Engineer: The target is a DUF1902 domain-containing protein from an unclassified Afifella, possibly just one domain of it, and the binder is a 75-residue minibinder.

Target sequence: MTESSTHSIEITADWDPEARVWVAVSEDVPGLVVEARSVDTLVAEIEALIPQLLRANGHHSDAPAGIEYHLTAHVRSTLSAAA

Starting binder: SRRRAERLLDAVAASAEILGGRFSEAVLENYASVLAKAMGIELRPEEAAREVFGDVPDPSREEVLERLERFLERQ

A model of the two together, with the target as the first chain:
Amino acid sequence: MTESSTHSIEITADWDPEARVWVAVSEDVPGLVVEARSVDTLVAEIEALIPQLLRANGHHSDAPAGIEYHLTAHVRSTLSAAA
Amino acid sequence: SRRRAERLLDAVAASAEILGGRFSEAVLENYASVLAKAMGIELRPEEAAREVFGDVPDPSREEVLERLERFLERQ
Repeated sequence: MTESSTHSIEITADWDPEARVWVAVSEDVPGLVVEARSVDTLVAEIEALIPQLLRANGHHSDAPAGIEYHLTAHVRSTLSAAA
Repeated sequence: SRRRAERLLDAVAASAEILGGRFSEAVLENYASVLAKAMGIELRPEEAAREVFGDVPDPSREEVLERLERFLERQ
């Protein structure tokens, strides 16, 4: 049971079109910085890191098998159609 | 590329600003590991942290960023 649960873990990922990688960060999981070439790999790495970082930062979840997180992915790119 | 490295450092800087001051071993390991992996260097997280932060027992936010930047420049 979460006693005074904060909000769910929010993670944002931004696409870097030149390097062709996603970079994910989170204010809710201190120290989470992930780089991956695909969303599938990004999710796998995020899921591996969240428990490790929460434990290291002294945060204890009351959900032995479940940690909820929300991943929002953003792509911002410019097409050179006019030039 | 330099742009890729700069984006990673920007992401780390944003993450470090949230933490403010003290960085657990796991956080330092992750910061170093993500940069090493991006450079194609096979290091375990603890090895990466030792390479980047080895003799700085409690780095400030500025020291974290300086050491990561220095690590990238050496590669």

What is the site like?

Analyst: It centres on target strands carrying V23, V25, V33, V34 and E35, with the P30–G31 loop and a helix bearing E45 and L49 alongside. The binder meets it mainly with its first two helices. All structures and outcomes here are computed, and none has experimental confirmation.

Engineer: Starting from that binder, is binding diminished with R7Q and V27Q?

Analyst: Yes, it is predicted to be diminished, and no reliable pose emerges. Binder R7, in helix 1, forms a salt bridge with target D16, and V27, in helix 2, rests on target G31. Glutamine removes the charge from one and makes the other polar, so either could be responsible.

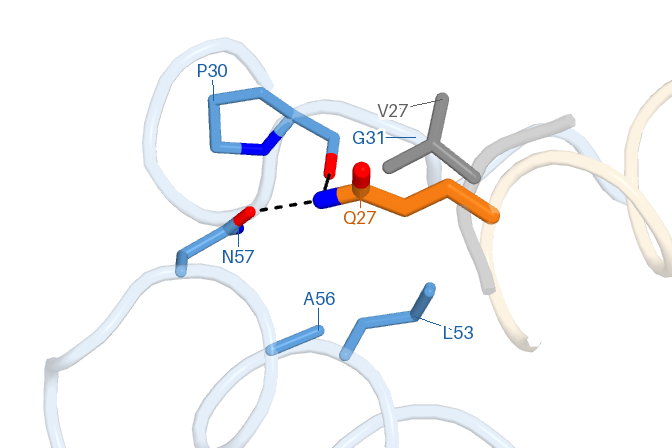
V27Q near target P30, G31 and L53, with the old side chain gray, the new one orange and target residues blue. Dashes in these pictures mark polar contacts in a single prediction; the text goes by what most predictions agree on, which may be fewer bonds.

Engineer: What is the binding consequence of R3K, R7I, S15W and N30A?

Analyst: Greatly reduced predicted binding, with no dependable pose. Binder S15 and N30 both hydrogen-bond to the target backbone at G31, and N30 also at V33. Alanine's side chain cannot do that, tryptophan may be too bulky, and isoleucine cannot pair with target D16. R3 has no steady contact to lose.

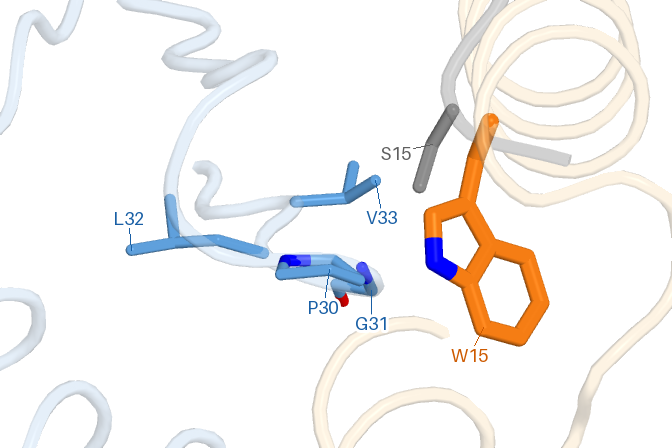
S15W laid onto the earlier pose, beside target P30 through V33.

Engineer: Would L8S, A11V, Y31N and V34G be a step backward?

Analyst: Yes, predicted binding worsens greatly, and the binder finds no convincing placement. Its L8 covers target V23 and E35, while its Y31 and V34 lie against target V33. Shrinking all three probably strips away nonpolar surface that a valine at the peripheral position 11 cannot replace.

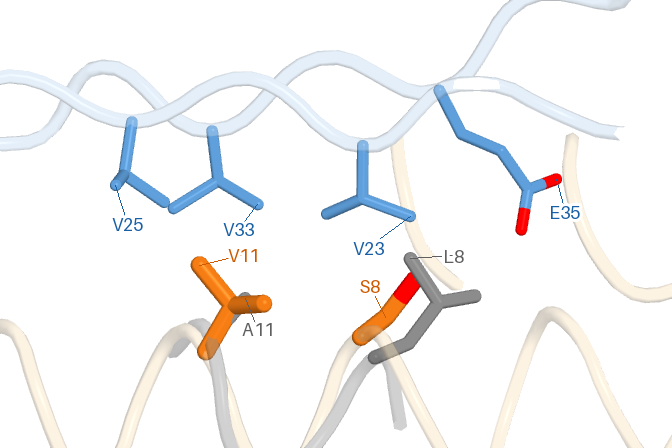
A11V and L8S laid onto the earlier pose, near target V23, V25, V33 and E35.

Engineer: Is a candidate with L8V, N30K and Y31W likely to gain or lose affinity?

Analyst: Likely to lose a great deal, and its pose is uncertain. Lysine lacks the amide that suits binder N30 to the target backbone, and tryptophan may crowd target G31 and V33. The shorter side chain at position 8 cannot be judged separately.

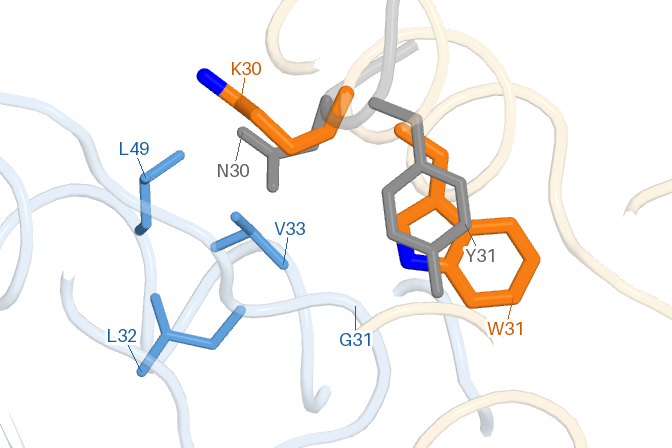
N30K and Y31W near target G31, V33 and L49.

Engineer: Is binding diminished with R7M and A11Q?

Analyst: Yes, in the prediction. Binder Q11 reaches target V25, and K37 gains a hydrogen bond to the backbone of target E35, but M7 only grazes target D16. The lost salt bridge plausibly outweighs those additions. The starting binder remains the best design so far.

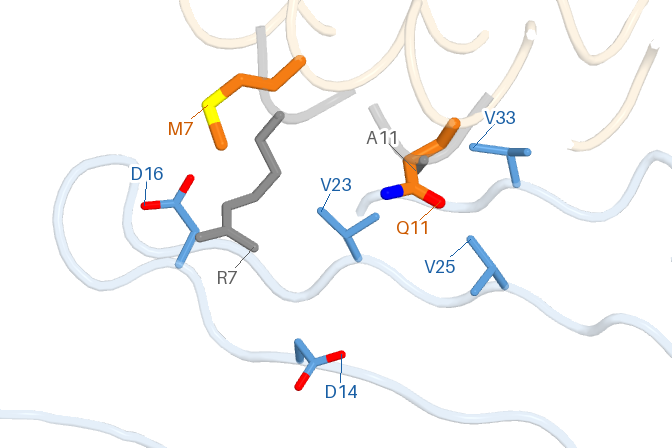
R7M and A11Q near target D16, V23 and V25.

Engineer: Summarise the effect of R4Y, R7N, L19V and V27L.

Analyst: Reduced predicted binding, without a trustworthy pose. Binder R4 and R7 pair with target E35 and D16, and neutral replacements cannot keep those salt bridges. The other changes reshape nonpolar contacts with target P30 and G31, so charge is only one possible cause.

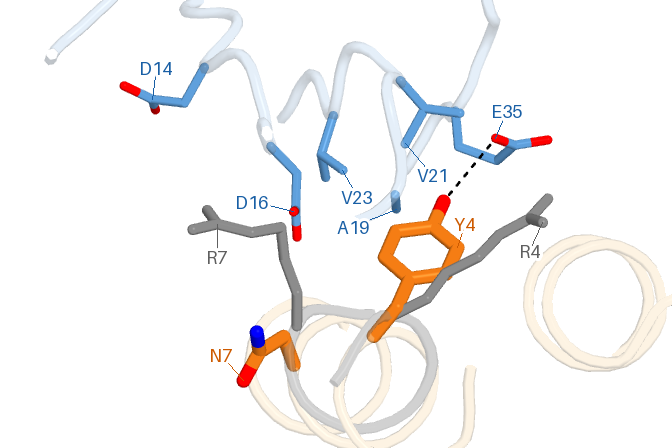
R4Y and R7N near target D16, A19 and E35.

Engineer: Would I18R, L19I and E29R set the binder back?

Analyst: No, they are a predicted step forward. Binder R18, at the end of helix 1, keeps the contact with target E27, and I19, in the following loop, stays on target P30. R29 makes no steady contact. Binder K37 gains a hydrogen bond to the target E35 backbone, though R4 now sits near the like-charged target R37. Added positive charge may suit this acidic target, but the contacts offer no clear explanation. All three changes are carried forward.

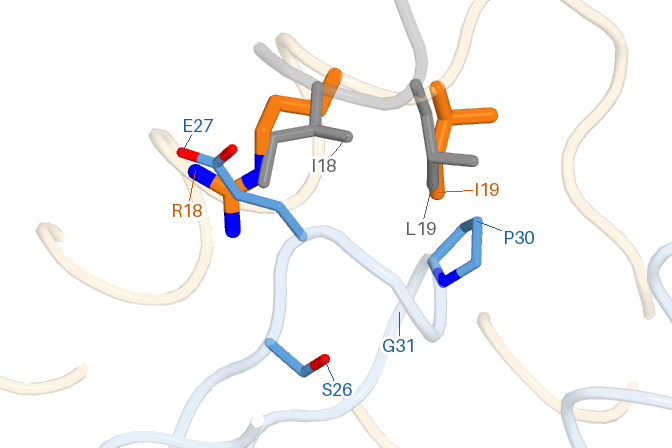
L19I and I18R beside target E27, P30 and G31.

Engineer: On that new background, do R4T, A11I, R18K and V27F gain or lose affinity?

Analyst: They likely lose heavily, leaving no settled pose. Threonine cannot keep binder R4's salt bridge to target E35. Isoleucine and phenylalanine add bulk near target V33 and G31, where room may be limited. K18 preserves the charge beside target E27.

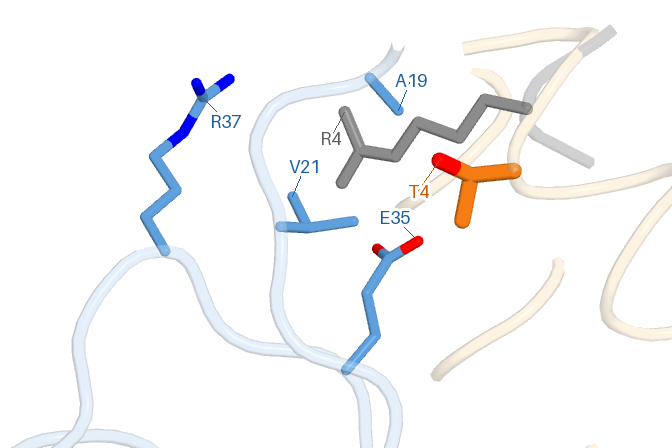
R4T laid onto the earlier pose, near target A19, E35 and R37.

Engineer: Do A11G and S24K diminish binding?

Analyst: Yes, predicted binding falls sharply and the pose becomes unreliable. Binder A11 only brushes the target's valines, but glycine could loosen helix 1. Binder S24 sits in a loop against target A56, where a long lysine may fit poorly. Neither contact is extensive, so these explanations are tentative.

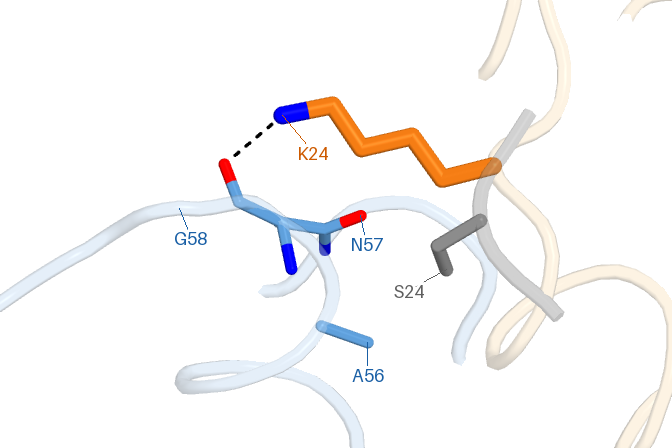
S24K near target A56, N57 and G58.

Engineer: What follows from R3Y, L8F and V12Y?

Analyst: Much weaker predicted binding, with no credible placement. Binder L8 lies on target V23 and E35, and V12 on target V33, while R3 just skims target E18. Aromatic rings at 8 and 12 may hold helix 1 too far off the strands.

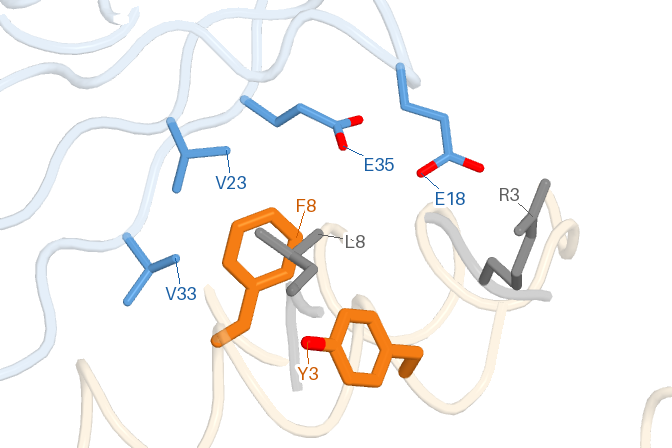
L8F and R3Y laid onto the earlier pose, near target E18, V23 and E35.

Engineer: Would S15D and R50E be a step backward?

Analyst: No, a large step forward in the prediction. Binder D15 keeps serine's hydrogen bond to the target G31 backbone and also nestles against G31 and V33, although binder Y31 loses touch with G31. A short carboxylate is a good acceptor for a backbone NH, which may explain the gain. Position 50, in helix 3, has no steady contact either way, but an indirect effect is possible. This becomes the best design so far.

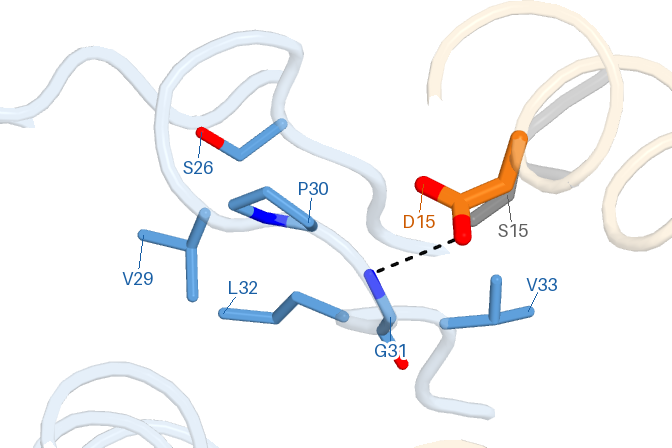
S15D beside target P30, G31 and V33.

Engineer: Assess the likely affinity with R4E and A26R added.

Analyst: Likely far lower, and the binder sits in a different pose. Its E4 loses the contacts with target A19 and E35, whose acid group would presumably repel it. Binder A26 lies lightly against the target helix, whereas R26 hydrogen-bonds to target T12 and forms a salt bridge with D14. New contacts in a shifted pose need not repay the old ones.

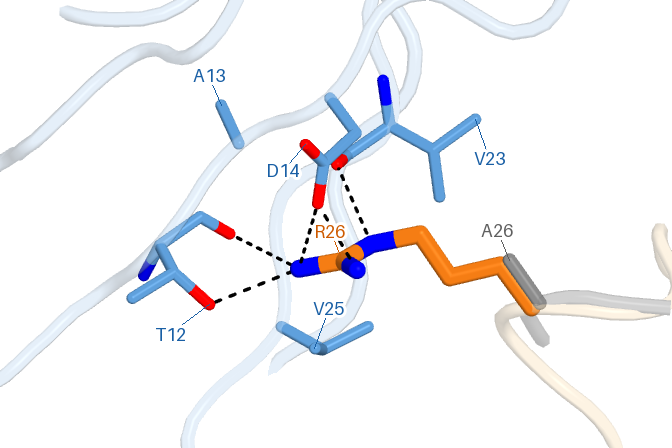
A26R near target T12, D14 and V23, with the old binder laid onto the new pose.

Engineer: Is binding diminished by R4N, A11M, V34H and K37Y?

Analyst: Yes, the predicted drop is large, with no secure pose. The changes remove the positive charges through which binder R4 and K37 pair with target E35 and E45. They also put a polar ring against target V34 and a longer side chain near target V25. Any of these could contribute.

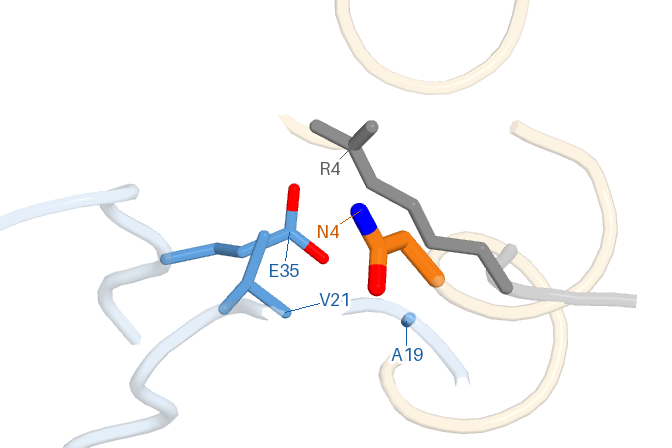
R4N laid onto the earlier pose, near target A19, V21 and E35.

Engineer: Summarise the consequence of R3Q, R7K, N30D and A38V.

Analyst: Strongly reduced predicted binding. Binder Q3 loses arginine's salt bridge to target E18, and K7 pairs with target D14 instead of D16 and E18. D30 keeps the backbone hydrogen bond to target V33 but loses the one to G31 and the contact with L49, perhaps because aspartate lacks asparagine's donor group. V38 makes no steady contact. Even chemically similar replacements can rearrange an interface.

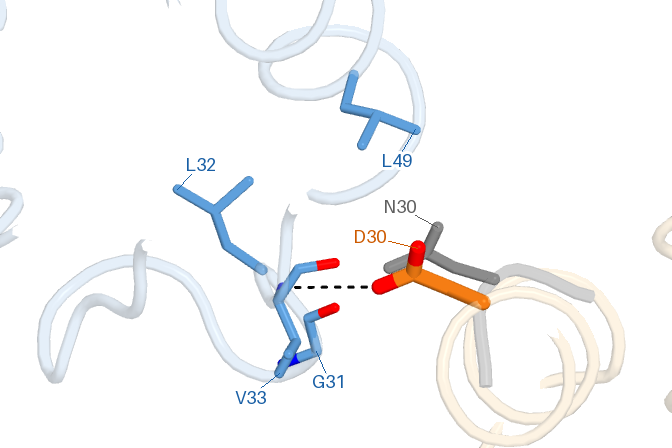
N30D near target G31, V33 and L49.

Engineer: Would L8V, D10R, V27I and E69R be a step backward?

Analyst: No, predicted binding improves. Binder I27 covers target P30 as well as G31, plausibly through its extra carbon, and Y31 regains G31. V8 keeps target E35 but releases V23, which binder R7 now touches, while R4 shifts from E35 toward V21. R10 only grazes target D16 and R69 has no steady contact, though both add positive charge. The credit cannot be divided, and all four are carried forward. L8V also appears in an earlier losing candidate, so its companions evidently matter.

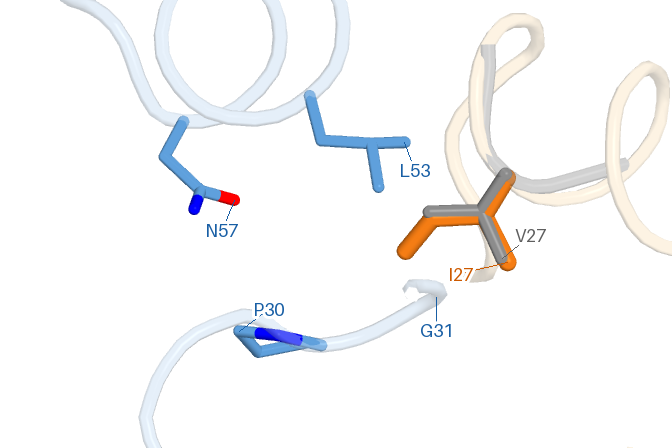
V27I near target P30, G31 and L53.

Engineer: From there, are R7K, V8A and S24R likely to gain or lose affinity?

Analyst: Likely to lose substantially. Binder K7 loses the salt bridge to target D16 and the contact with V23, and A8 no longer reaches target E35. R24 leans more fully on target A56, but binder D15 and V34 both shed contacts. Lysine's charge seems insufficient to replace arginine's longer, broader side chain here.

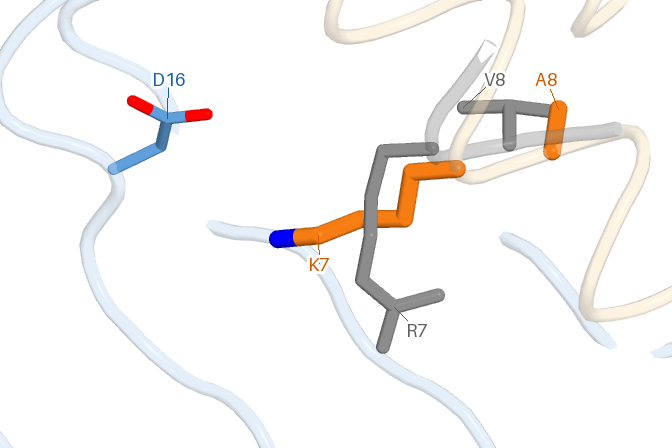
R7K and V8A near target D16, with the old binder laid onto the new pose.

Engineer: Is binding diminished with R7L, D15E, R18Y and I27V?

Analyst: Yes, it is predicted to weaken. Binder L7 touches target D16 but cannot form the salt bridge. E15 keeps the hydrogen bond to target G31 and extends to V25 and P30, Y18 stays on target E27, and V27 keeps P30 and G31. With so much retained, the lost positive charges are a reasonable suspect.

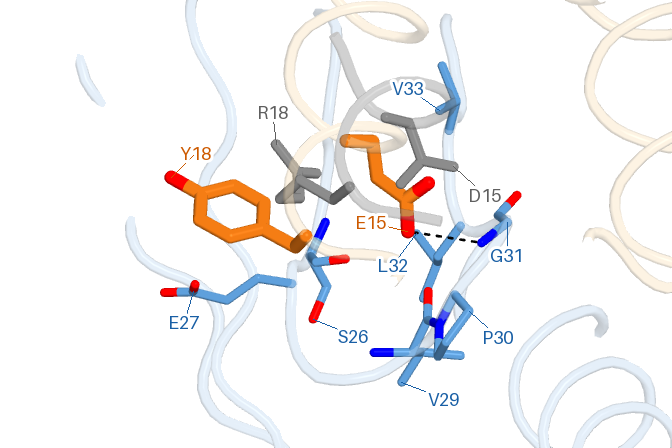
D15E and R18Y near target E27, P30, G31 and V33.

Engineer: What is the binding consequence of R18I, I27P and A38G?

Analyst: Greatly reduced predicted binding. Binder I18 still meets target E27, P27 trades target P30 for L53, and G38 retreats from target E35. Contacts along helix 1 shift too. Proline and glycine both tend to destabilise helices, so helix 2 may present its face less well.

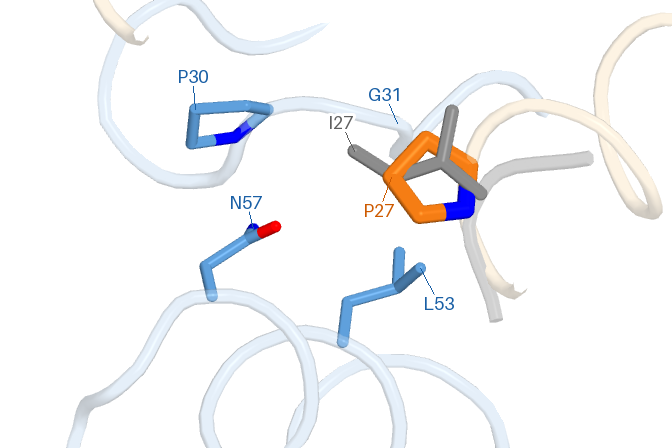
I27P near target P30, G31 and L53.

Engineer: Would I27M, V34P and K37R be a step backward?

Analyst: Yes, predicted binding worsens greatly. Binder M27 keeps target P30 and G31, but P34 loses target V34 and may distort helix 2. Binder R37 retains the salt bridge to target E35 while giving up its backbone hydrogen bond and the salt bridge to E45. Binder V8 and V12 also lose their contacts with the strands.

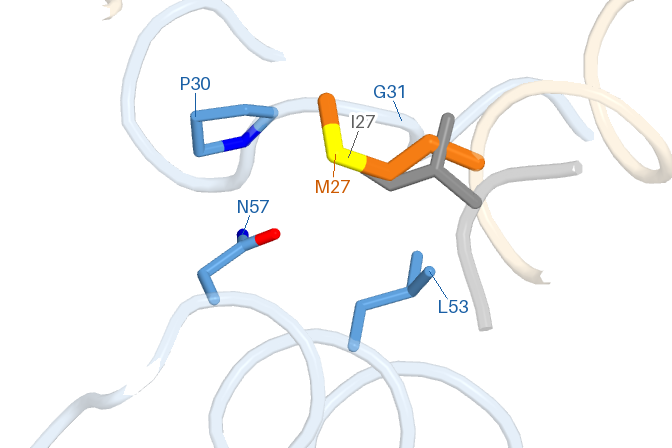
I27M near target P30, G31 and L53.

Engineer: Which design is best overall?

Analyst: The one carrying L8V, D10R, S15D, I18R, L19I, V27I, E29R, R50E and E69R. Its predicted binding is far better than the starting binder's, and its modelled interface is confident.

Final binder: SRRRAERVLRAVAADAERIGGRFSEAILRNYASVLAKAMGIELRPEEAAEEVFGDVPDPSREEVLERLRRFLERQ

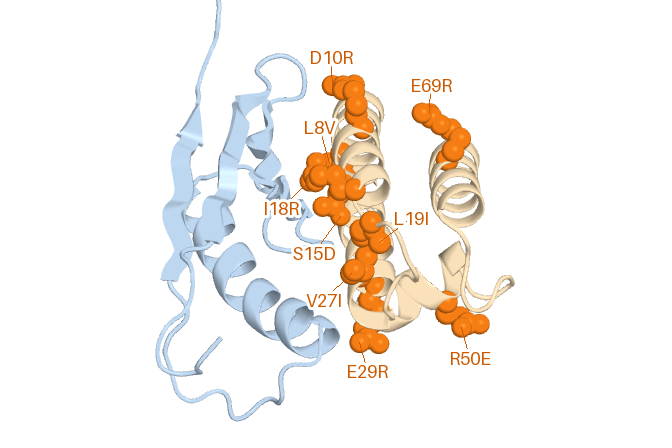
The final complex, with the target pale blue, the binder pale orange and side chains that differ from the start as orange spheres.

Engineer: What does this target want from a binder?

Analyst: The predictions favor short polar side chains against its backbone: binder D15 for target G31, and N30 for G31 and V33. Around these they favor moderate nonpolar residues, with binder V8, V12 and V34 on the strands and I19 and I27 on the target P30–G31 loop, where Y31 also rests. The acidic rim suits positive charge: binder R7 for target D16, K37 for E35 and E45, and perhaps R18 beside E27. Binder R4, on target A19 and V21, also looks worth keeping.

They disfavor replacing binder R4, R7 or N30, swapping out the small A11, placing aromatic rings at 8 or 12, and putting proline or glycine in the contacting helices. Every candidate combines several changes, so these are recurring patterns or inferences, and no single residue's effect is isolated.